# A nanobody against a bacterial glycosyltransferase domain

The binder covers a patchwork of aromatic loop residues, a charged loop and a hydrophobic helix face on a bacterial glycosyltransferase 2-like domain-containing protein. The structures are computed, and every reported gain, loss or neutral effect is likewise an estimate rather than a measurement.

Target: MQSGPYLVSAIVSAYNCERFIRGCLIDLESQTIADRTEIIVVNSGSQQNEEAVVYGFQKKYDNIKYIKTDQRESVYAAWNRGILTATGKYITNANTDDRHAAHAFERMTRVLDTRPDIALVYANLWITETENETWDNFTPVGKFVWKDFDPQTLADACYIGPQPMWRKNLHRKYGYFDVLFDSAGDWEFWLRLSQTEKFLHLNEELGLYLKSPASIEHRDLNLSLIEFKRIKRQYAGRKLRWTK

Starting nanobody: QVQLVESGGGSVQAGGSLRLSCAASGYTLSNNAVGWFRQAPGKEREGVAALNSLIGKAYYADSVKGRFTVSLDNAKNTVYLQMNSLKPEDTALYYCAAGEAFPGYHSGLFDLKYWGQGTQVTVSA

Here is the predicted structure of the unmutated complex.
Amino acid sequence: MQSGPYLVSAIVSAYNCERFIRGCLIDLESQTIADRTEIIVVNSGSQQNEEAVVYGFQKKYDNIKYIKTDQRESVYAAWNRGILTATGKYITNANTDDRHAAHAFERMTRVLDTRPDIALVYANLWITETENETWDNFTPVGKFVWKDFDPQTLADACYIGPQPMWRKNLHRKYGYFDVLFDSAGDWEFWLRLSQTEKFLHLNEELGLYLKSPASIEHRDLNLSLIEFKRIKRQYAGRKLRWTK
Amino acid sequence: QVQLVESGGGSVQAGGSLRLSCAASGYTLSNNAVGWFRQAPGKEREGVAALNSLIGKAYYADSVKGRFTVSLDNAKNTVYLQMNSLKPEDTALYYCAAGEAFPGYHSGLFDLKYWGQGTQVTVSA
């Protein structure tokens, strides 16, 4: 099913997230610009039944693409798969366990529409600890207020946050996420872009970040440490082309 | 001056449990990174478990998933490693390490600058 060109393509990587994906999709379909938003769900070998949830939404909404692979793949491979099918002017990733304000996409697209010098926009989030809270009914335990963009400080640590929005055409110039990364592929991609592109921090909260009181995500520690050293080696002392 | 002091090591039979503690002074663990590493005789040091407490994510070696749990007590500025269902292969000198956490959502990278002296864990068959 095809509507006209979209403004935003929201990429949802789904793996063992059946308990979250409904809330994620509700937020995406509740965006003030939902009629200009395509949603691309990439199910990468999930062991749960996210598929049934997505099919239910597809019966009601015509802006959802669903891609399923037989085997598990990294989040970066899943994002690349979604981006390759995306038709929107702007790309954003939508993590299933995080939530969005209804006005989030309108605010972020307004920046990108009015500031052609900005390649990527990122905003703050409230921190929550109870699963499946909503933007209209949540109990904050804190918030992430990210640093304003500075490519030097980005090389020290990644502060772009989990809900950025960027121009799709950047992928023609800079390529895609490096799928060899397990956990730091987003940081590497932002660093790759930031050598020549400018980002903008919106100092307002546009989403909810779920911070589990118990550890719920298990990543390979030793791979994460190797990736950190690799990125620091690659981007340390880098030459930046900025006009600031 | 930053100091990390491990405790709780000892000898235990296979299938048993131990809880390691690491008390930090001169460095606040809350909203930072802290983790556990181990080195068996004749082997390379490996990561066991770590917590990025800034974003609330835990990381584990595949060999310990489901058996070990890392946790942080902010009030005591102390990180713990709960080790259950211990195996002889878990025998090693266990080190605590800490450093700056990074806020990137999918980057669990840690700049672990500070290291303890280690505590011995020995698991008998």

Numbering is sequential along each chain and follows no antibody scheme. Every replacement is in the nanobody, and each variant is compared with the template, the best design so far.

## CDR2 and the centre of CDR3

The pairing of p.Ser53Gly and p.Lys57Ser is predicted to be a heavy loser for binding. In the template, Ser53 makes a backbone hydrogen bond with target Lys211, and Lys57 forms a salt bridge with target Glu217. The variant cannot be placed reliably, perhaps because lost charge and added flexibility unsettle CDR2.

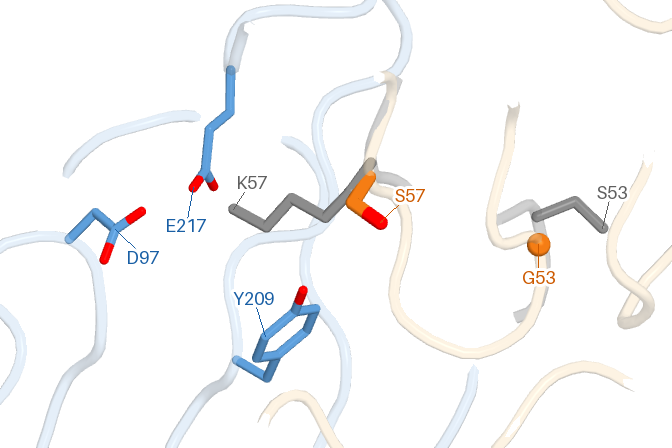
p.Lys57Ser and p.Ser53Gly overlaid on the template pose near target Tyr209 and Glu217, with old side chains gray, new ones orange and target residues blue. In every panel, a dashed line is a polar contact in that particular model; the text follows the consensus of the predictions, so the two can differ.

When p.Tyr59Arg, p.Pro103Gln and p.Ser107Met are introduced, predicted binding is essentially unchanged. Arg59 keeps contact with target Leu221 and hydrogen-bonds to Ser224, while Gln103 gains a backbone bond with target Cys158. Met107 gives up serine's backbone bond with target Ser183, so gains and losses may cancel. The template stays.

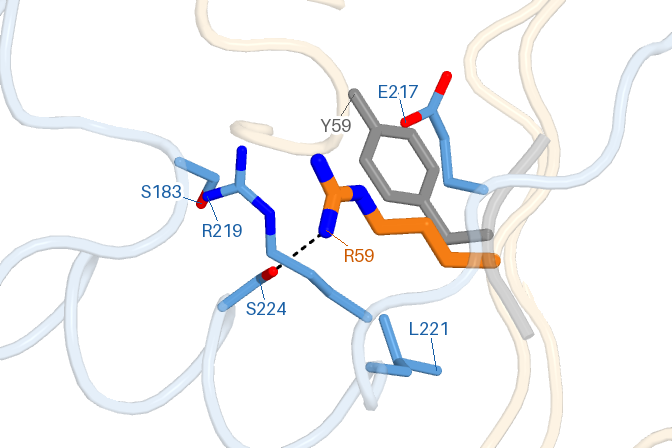
p.Tyr59Arg beside target Glu217, Arg219, Leu221 and Ser224.

The computed verdict on p.Leu54Asp with p.Tyr105Thr is a large loss. Leu54 normally rests on target Phe144, and Tyr105 on target Asn95, Pro162 and Tyr209. No dependable pose emerges, plausibly because small polar side chains cover these surfaces poorly.

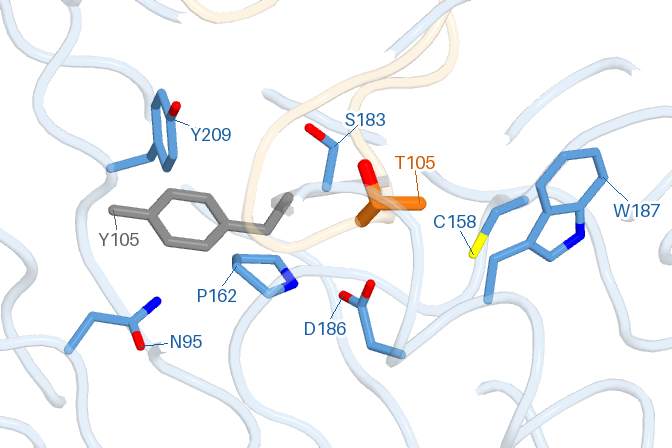
p.Tyr105Thr near target Asn95, Pro162 and Tyr209.

## The flanks of the CDR3 loop

Together, p.Ala58Glu, p.Gly104Arg and p.Leu109Glu rate as a severe loser for predicted binding. In the template, Ala58 grazes target Ser215 and Glu217, Gly104 pairs its backbone with target Cys158, and Leu109 lies against target Trp187 and Phe228. The variant's placement is uncertain; crowding or buried charge could be responsible.

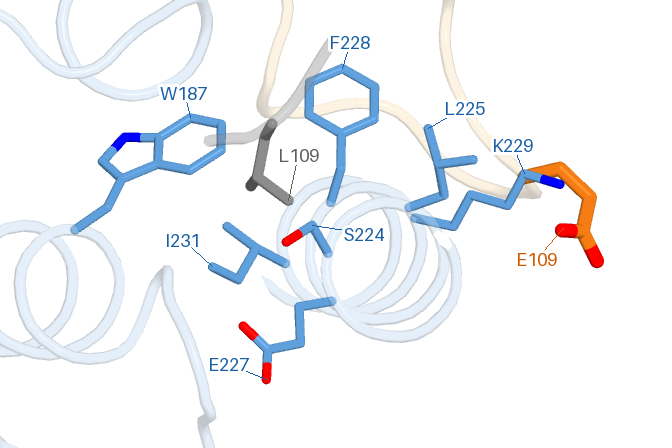
p.Leu109Glu overlaid on the template pose near target Trp187 and Phe228.

With p.Ala50Gly, p.Phe102Leu and p.Asp111Ile, modelled binding is greatly weakened. The original Ala50 touches target Leu221, Phe102 touches target Ala157, and Asp111 only brushes target Phe228. No convincing pose remains, and these modest contacts do not explain why.

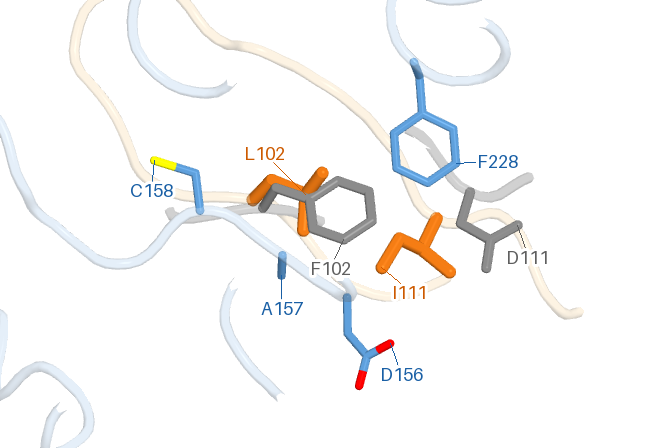
p.Phe102Leu and p.Asp111Ile with target Ala157 and Phe228.

The prediction for p.Pro103Leu with p.Gly108Asp is a loss. Leu103 keeps target Trp146 and reaches Phe144, but leaves Cys158 and Tyr159. Asp108 finds no lasting partner where glycine skimmed target Ser183 and Arg219. Backbone bonds to target Tyr209, Arg219 and Leu221 also disappear, suggesting a wider disturbance.

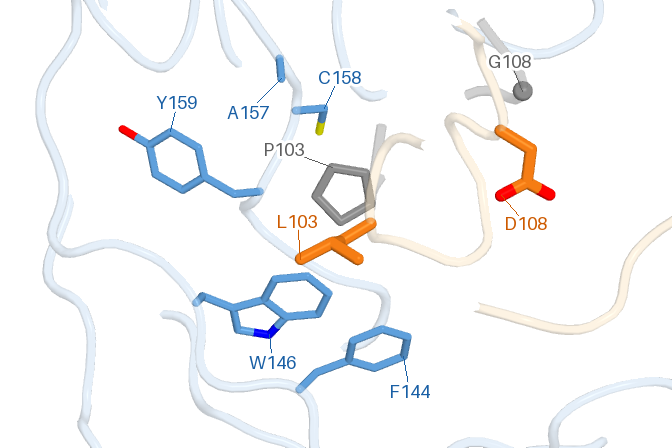
p.Pro103Leu and p.Gly108Asp with target Phe144, Trp146 and Cys158.

The combination of p.Ile55Asp, p.Leu109Asp and p.Asp111His comes out neutral for predicted binding. Asp55 loses isoleucine's hold on target Tyr209, and Asp109 trades target Trp187 and Phe228 for a hydrogen bond to the Cys158 backbone. His111 moves from the edge of target Phe228 onto Asp156 and Ala157. The pose shifts and binder Glu100 pairs with target Lys147, which may compensate. The starting design remains the template.

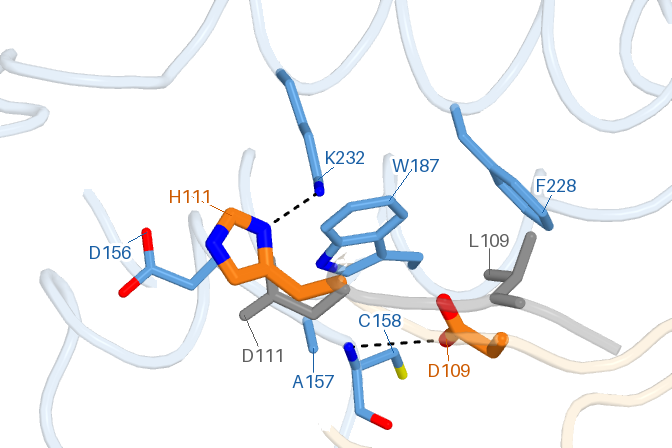
p.Leu109Asp and p.Asp111His near target Asp156, Cys158 and Phe228, with the old binder overlaid on the new pose.

## The charged loop and the Cys158 backbone

When p.Tyr59Arg, p.Phe102Ser and p.His106Tyr enter the template, predicted binding improves. Arg59 adds a salt bridge with target Glu217 and a hydrogen bond to Ser224. Ser102 exchanges packing on target Ala157 for a hydrogen bond to the Cys158 backbone, a natural partner for a small hydroxyl. Tyr106 meets target Phe228, whereas histidine engaged Val75, Tyr76, Trp79 and Arg219. All three replacements carry forward.

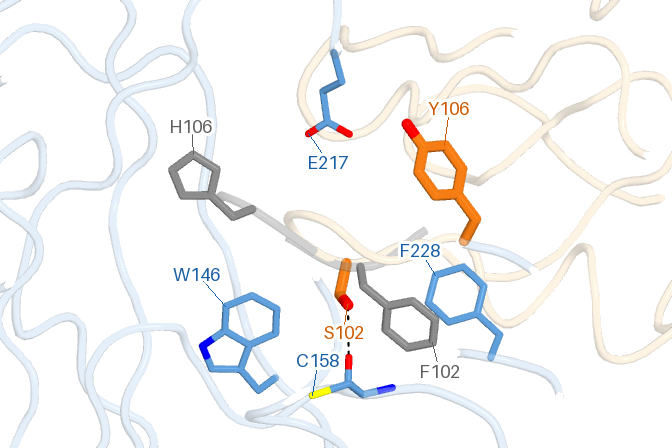
p.His106Tyr and p.Phe102Ser near target Cys158 and Phe228, with the old binder overlaid on the new pose.

The computed call for the reversion p.Arg59Tyr is no appreciable change. Tyrosine forgoes the bonds to target Glu217 and Ser224 but still lies against Arg219 and Leu221. The preceding gain therefore probably owes more to position 102, position 106 or both. The template keeps Arg59.

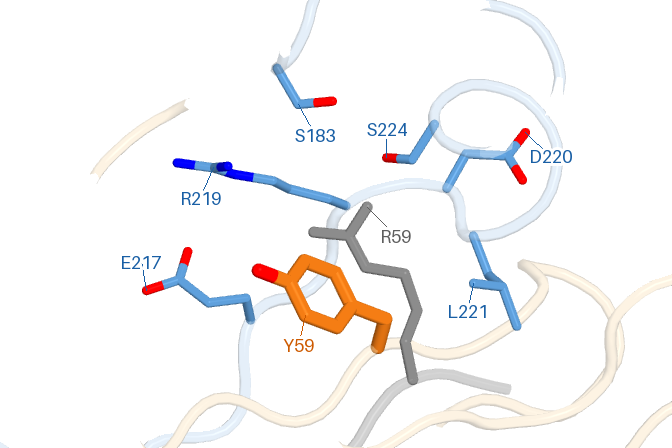
p.Arg59Tyr beside target Glu217, Arg219, Leu221 and Ser224.

The set p.Ser102Thr, p.Pro103Arg and p.Ser107Arg is an expected loser for binding. Thr102 touches target Ala157 and Cys158 without serine's hydrogen bond. Arg103 adds target Pro162 to proline's contacts, but brings charge to an aromatic patch. Arg107 abandons target Ala157 and Trp187, scarcely reaching Tyr76 and Ser183. Any of these could contribute.

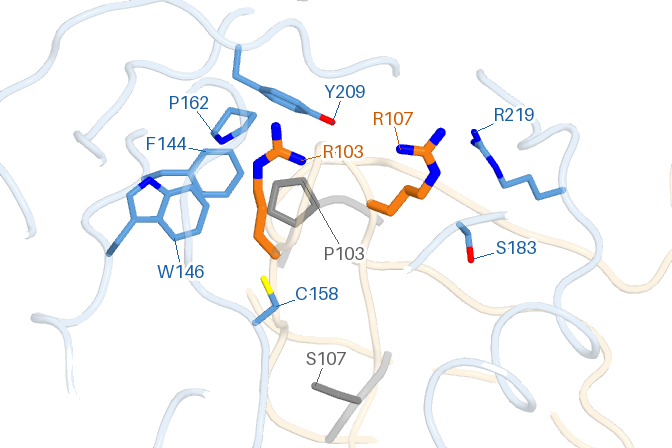
p.Pro103Arg and p.Ser107Arg with target Phe144, Trp146, Ser183 and Tyr209.

## The aromatic patches and their rim

Introducing p.Lys57Arg and p.Pro103Phe strengthens predicted binding. Arg57 preserves the salt bridge with target Glu217. Phe103 keeps target Trp146 and Tyr209, exchanges Phe144 for Gly161 and Pro162, and adds a backbone bond with Cys158. A broad, uncharged ring plausibly suits this patch, although its effect is not isolated. Both replacements join the template.

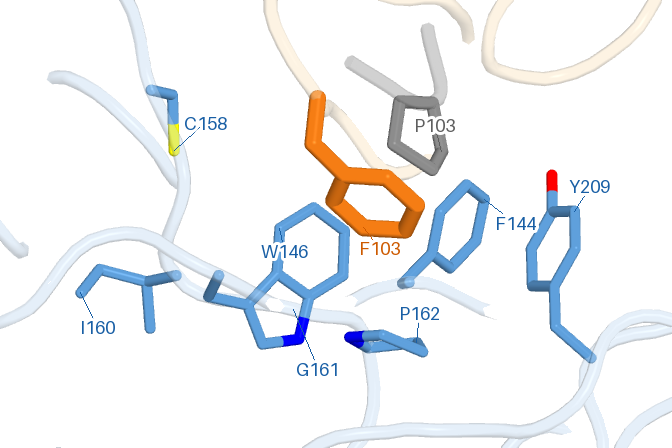
p.Pro103Phe among target Trp146, Gly161, Pro162 and Tyr209.

The forecast for p.Arg57Tyr, p.Gly104Leu and p.Ser107Asp is a large loss. Tyr57 forfeits the salt bridge with target Glu217, and Asp107 also leaves that residue, possibly repelled by its charge. Leu104 presses on target Cys158, Ala184 and Trp187, where glycine only grazed Asp186. Binder Ala58 loses its backbone bonds with target Ser215 and Glu217, suggesting that CDR2 is displaced.

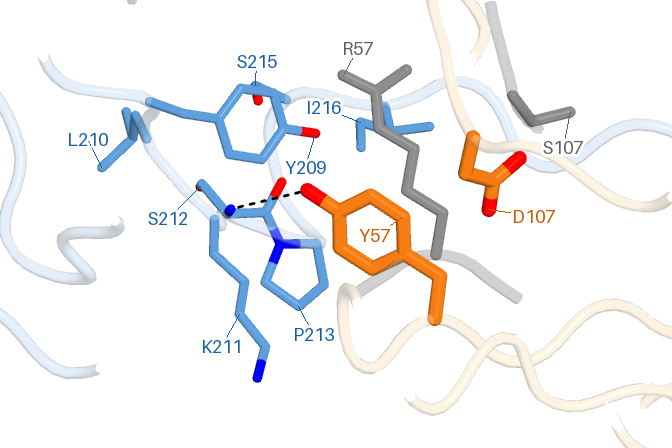
p.Arg57Tyr and p.Ser107Asp with target Tyr209, Leu210 and Ser212.

The pair p.Gly56Asp and p.Phe103Val counts as a loser for modelled binding. Asp56 touches target Lys211 but loses glycine's backbone bond to Ser215, and the neighbouring Arg57 salt bridge disappears. Val103 retains target Trp146 and the Cys158 bond and picks up Tyr159, yet seems too short to reach Gly161, Pro162 and Tyr209.

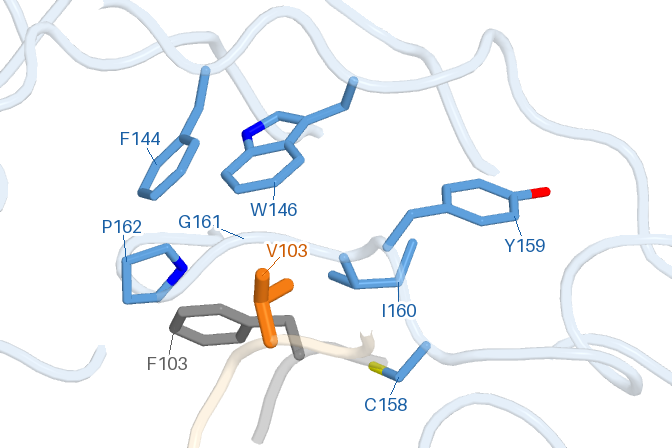
p.Phe103Val near target Trp146, Tyr159 and Pro162.

When p.Leu109Val alone is introduced, predicted binding improves. Valine keeps target Trp187 and Phe228 while releasing Ala184 and Ser224. Binder Arg59 gains a salt bridge with target Asp182, though Arg57 loses its bridge with Glu217. The shorter side chain may let the nanobody settle more comfortably, and it is retained.

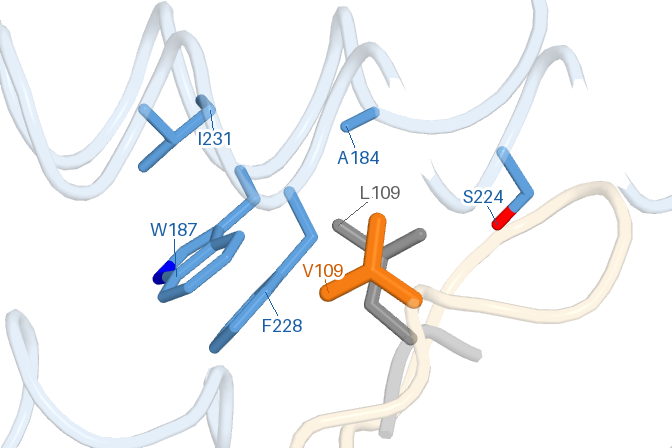
p.Leu109Val beside target Trp187 and Phe228.

## The interface as a whole

The best design combines p.Lys57Arg, p.Tyr59Arg, p.Phe102Ser, p.Pro103Phe, p.His106Tyr and p.Leu109Val. It has a confidently modelled interface and is predicted to bind far better than the start.

Final nanobody: QVQLVESGGGSVQAGGSLRLSCAASGYTLSNNAVGWFRQAPGKEREGVAALNSLIGRARYADSVKGRFTVSLDNAKNTVYLQMNSLKPEDTALYYCAAGEASFGYYSGVFDLKYWGQGTQVTVSA

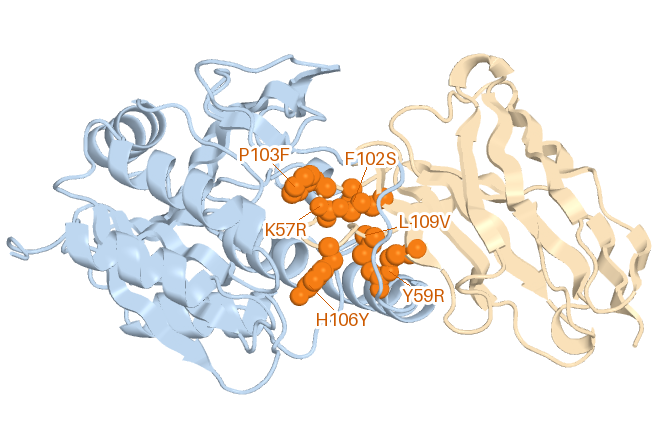
The final complex, with the target pale blue, the binder pale orange and the changed side chains as orange spheres.

The predictions favor an aromatic CDR3 core. Binder Phe103 covers target Trp146, Pro162 and Tyr209, while Tyr105 and Tyr106 finish around target Val75, Tyr76 and Trp79. They also favor a small hydrogen-bonding residue at binder position 102, facing target Cys158, and compact valine at 109, facing target Trp187 and Phe228.

Along the target's charged loop, the favored design pairs backbones through binder Ala58 and Tyr60. Position 59 accepts arginine or tyrosine, and 57 is best kept basic, although its salt bridge appears dispensable. Nearby, binder Leu54 and Ile55 cover target Phe144 and Tyr209.

The predictions discourage replacing binder glycines 56, 104 and 108 with larger residues, putting charge at 107, or trading Leu54 and Tyr105 for small polar side chains. These cautions remain tentative because each comes from variants with several replacements.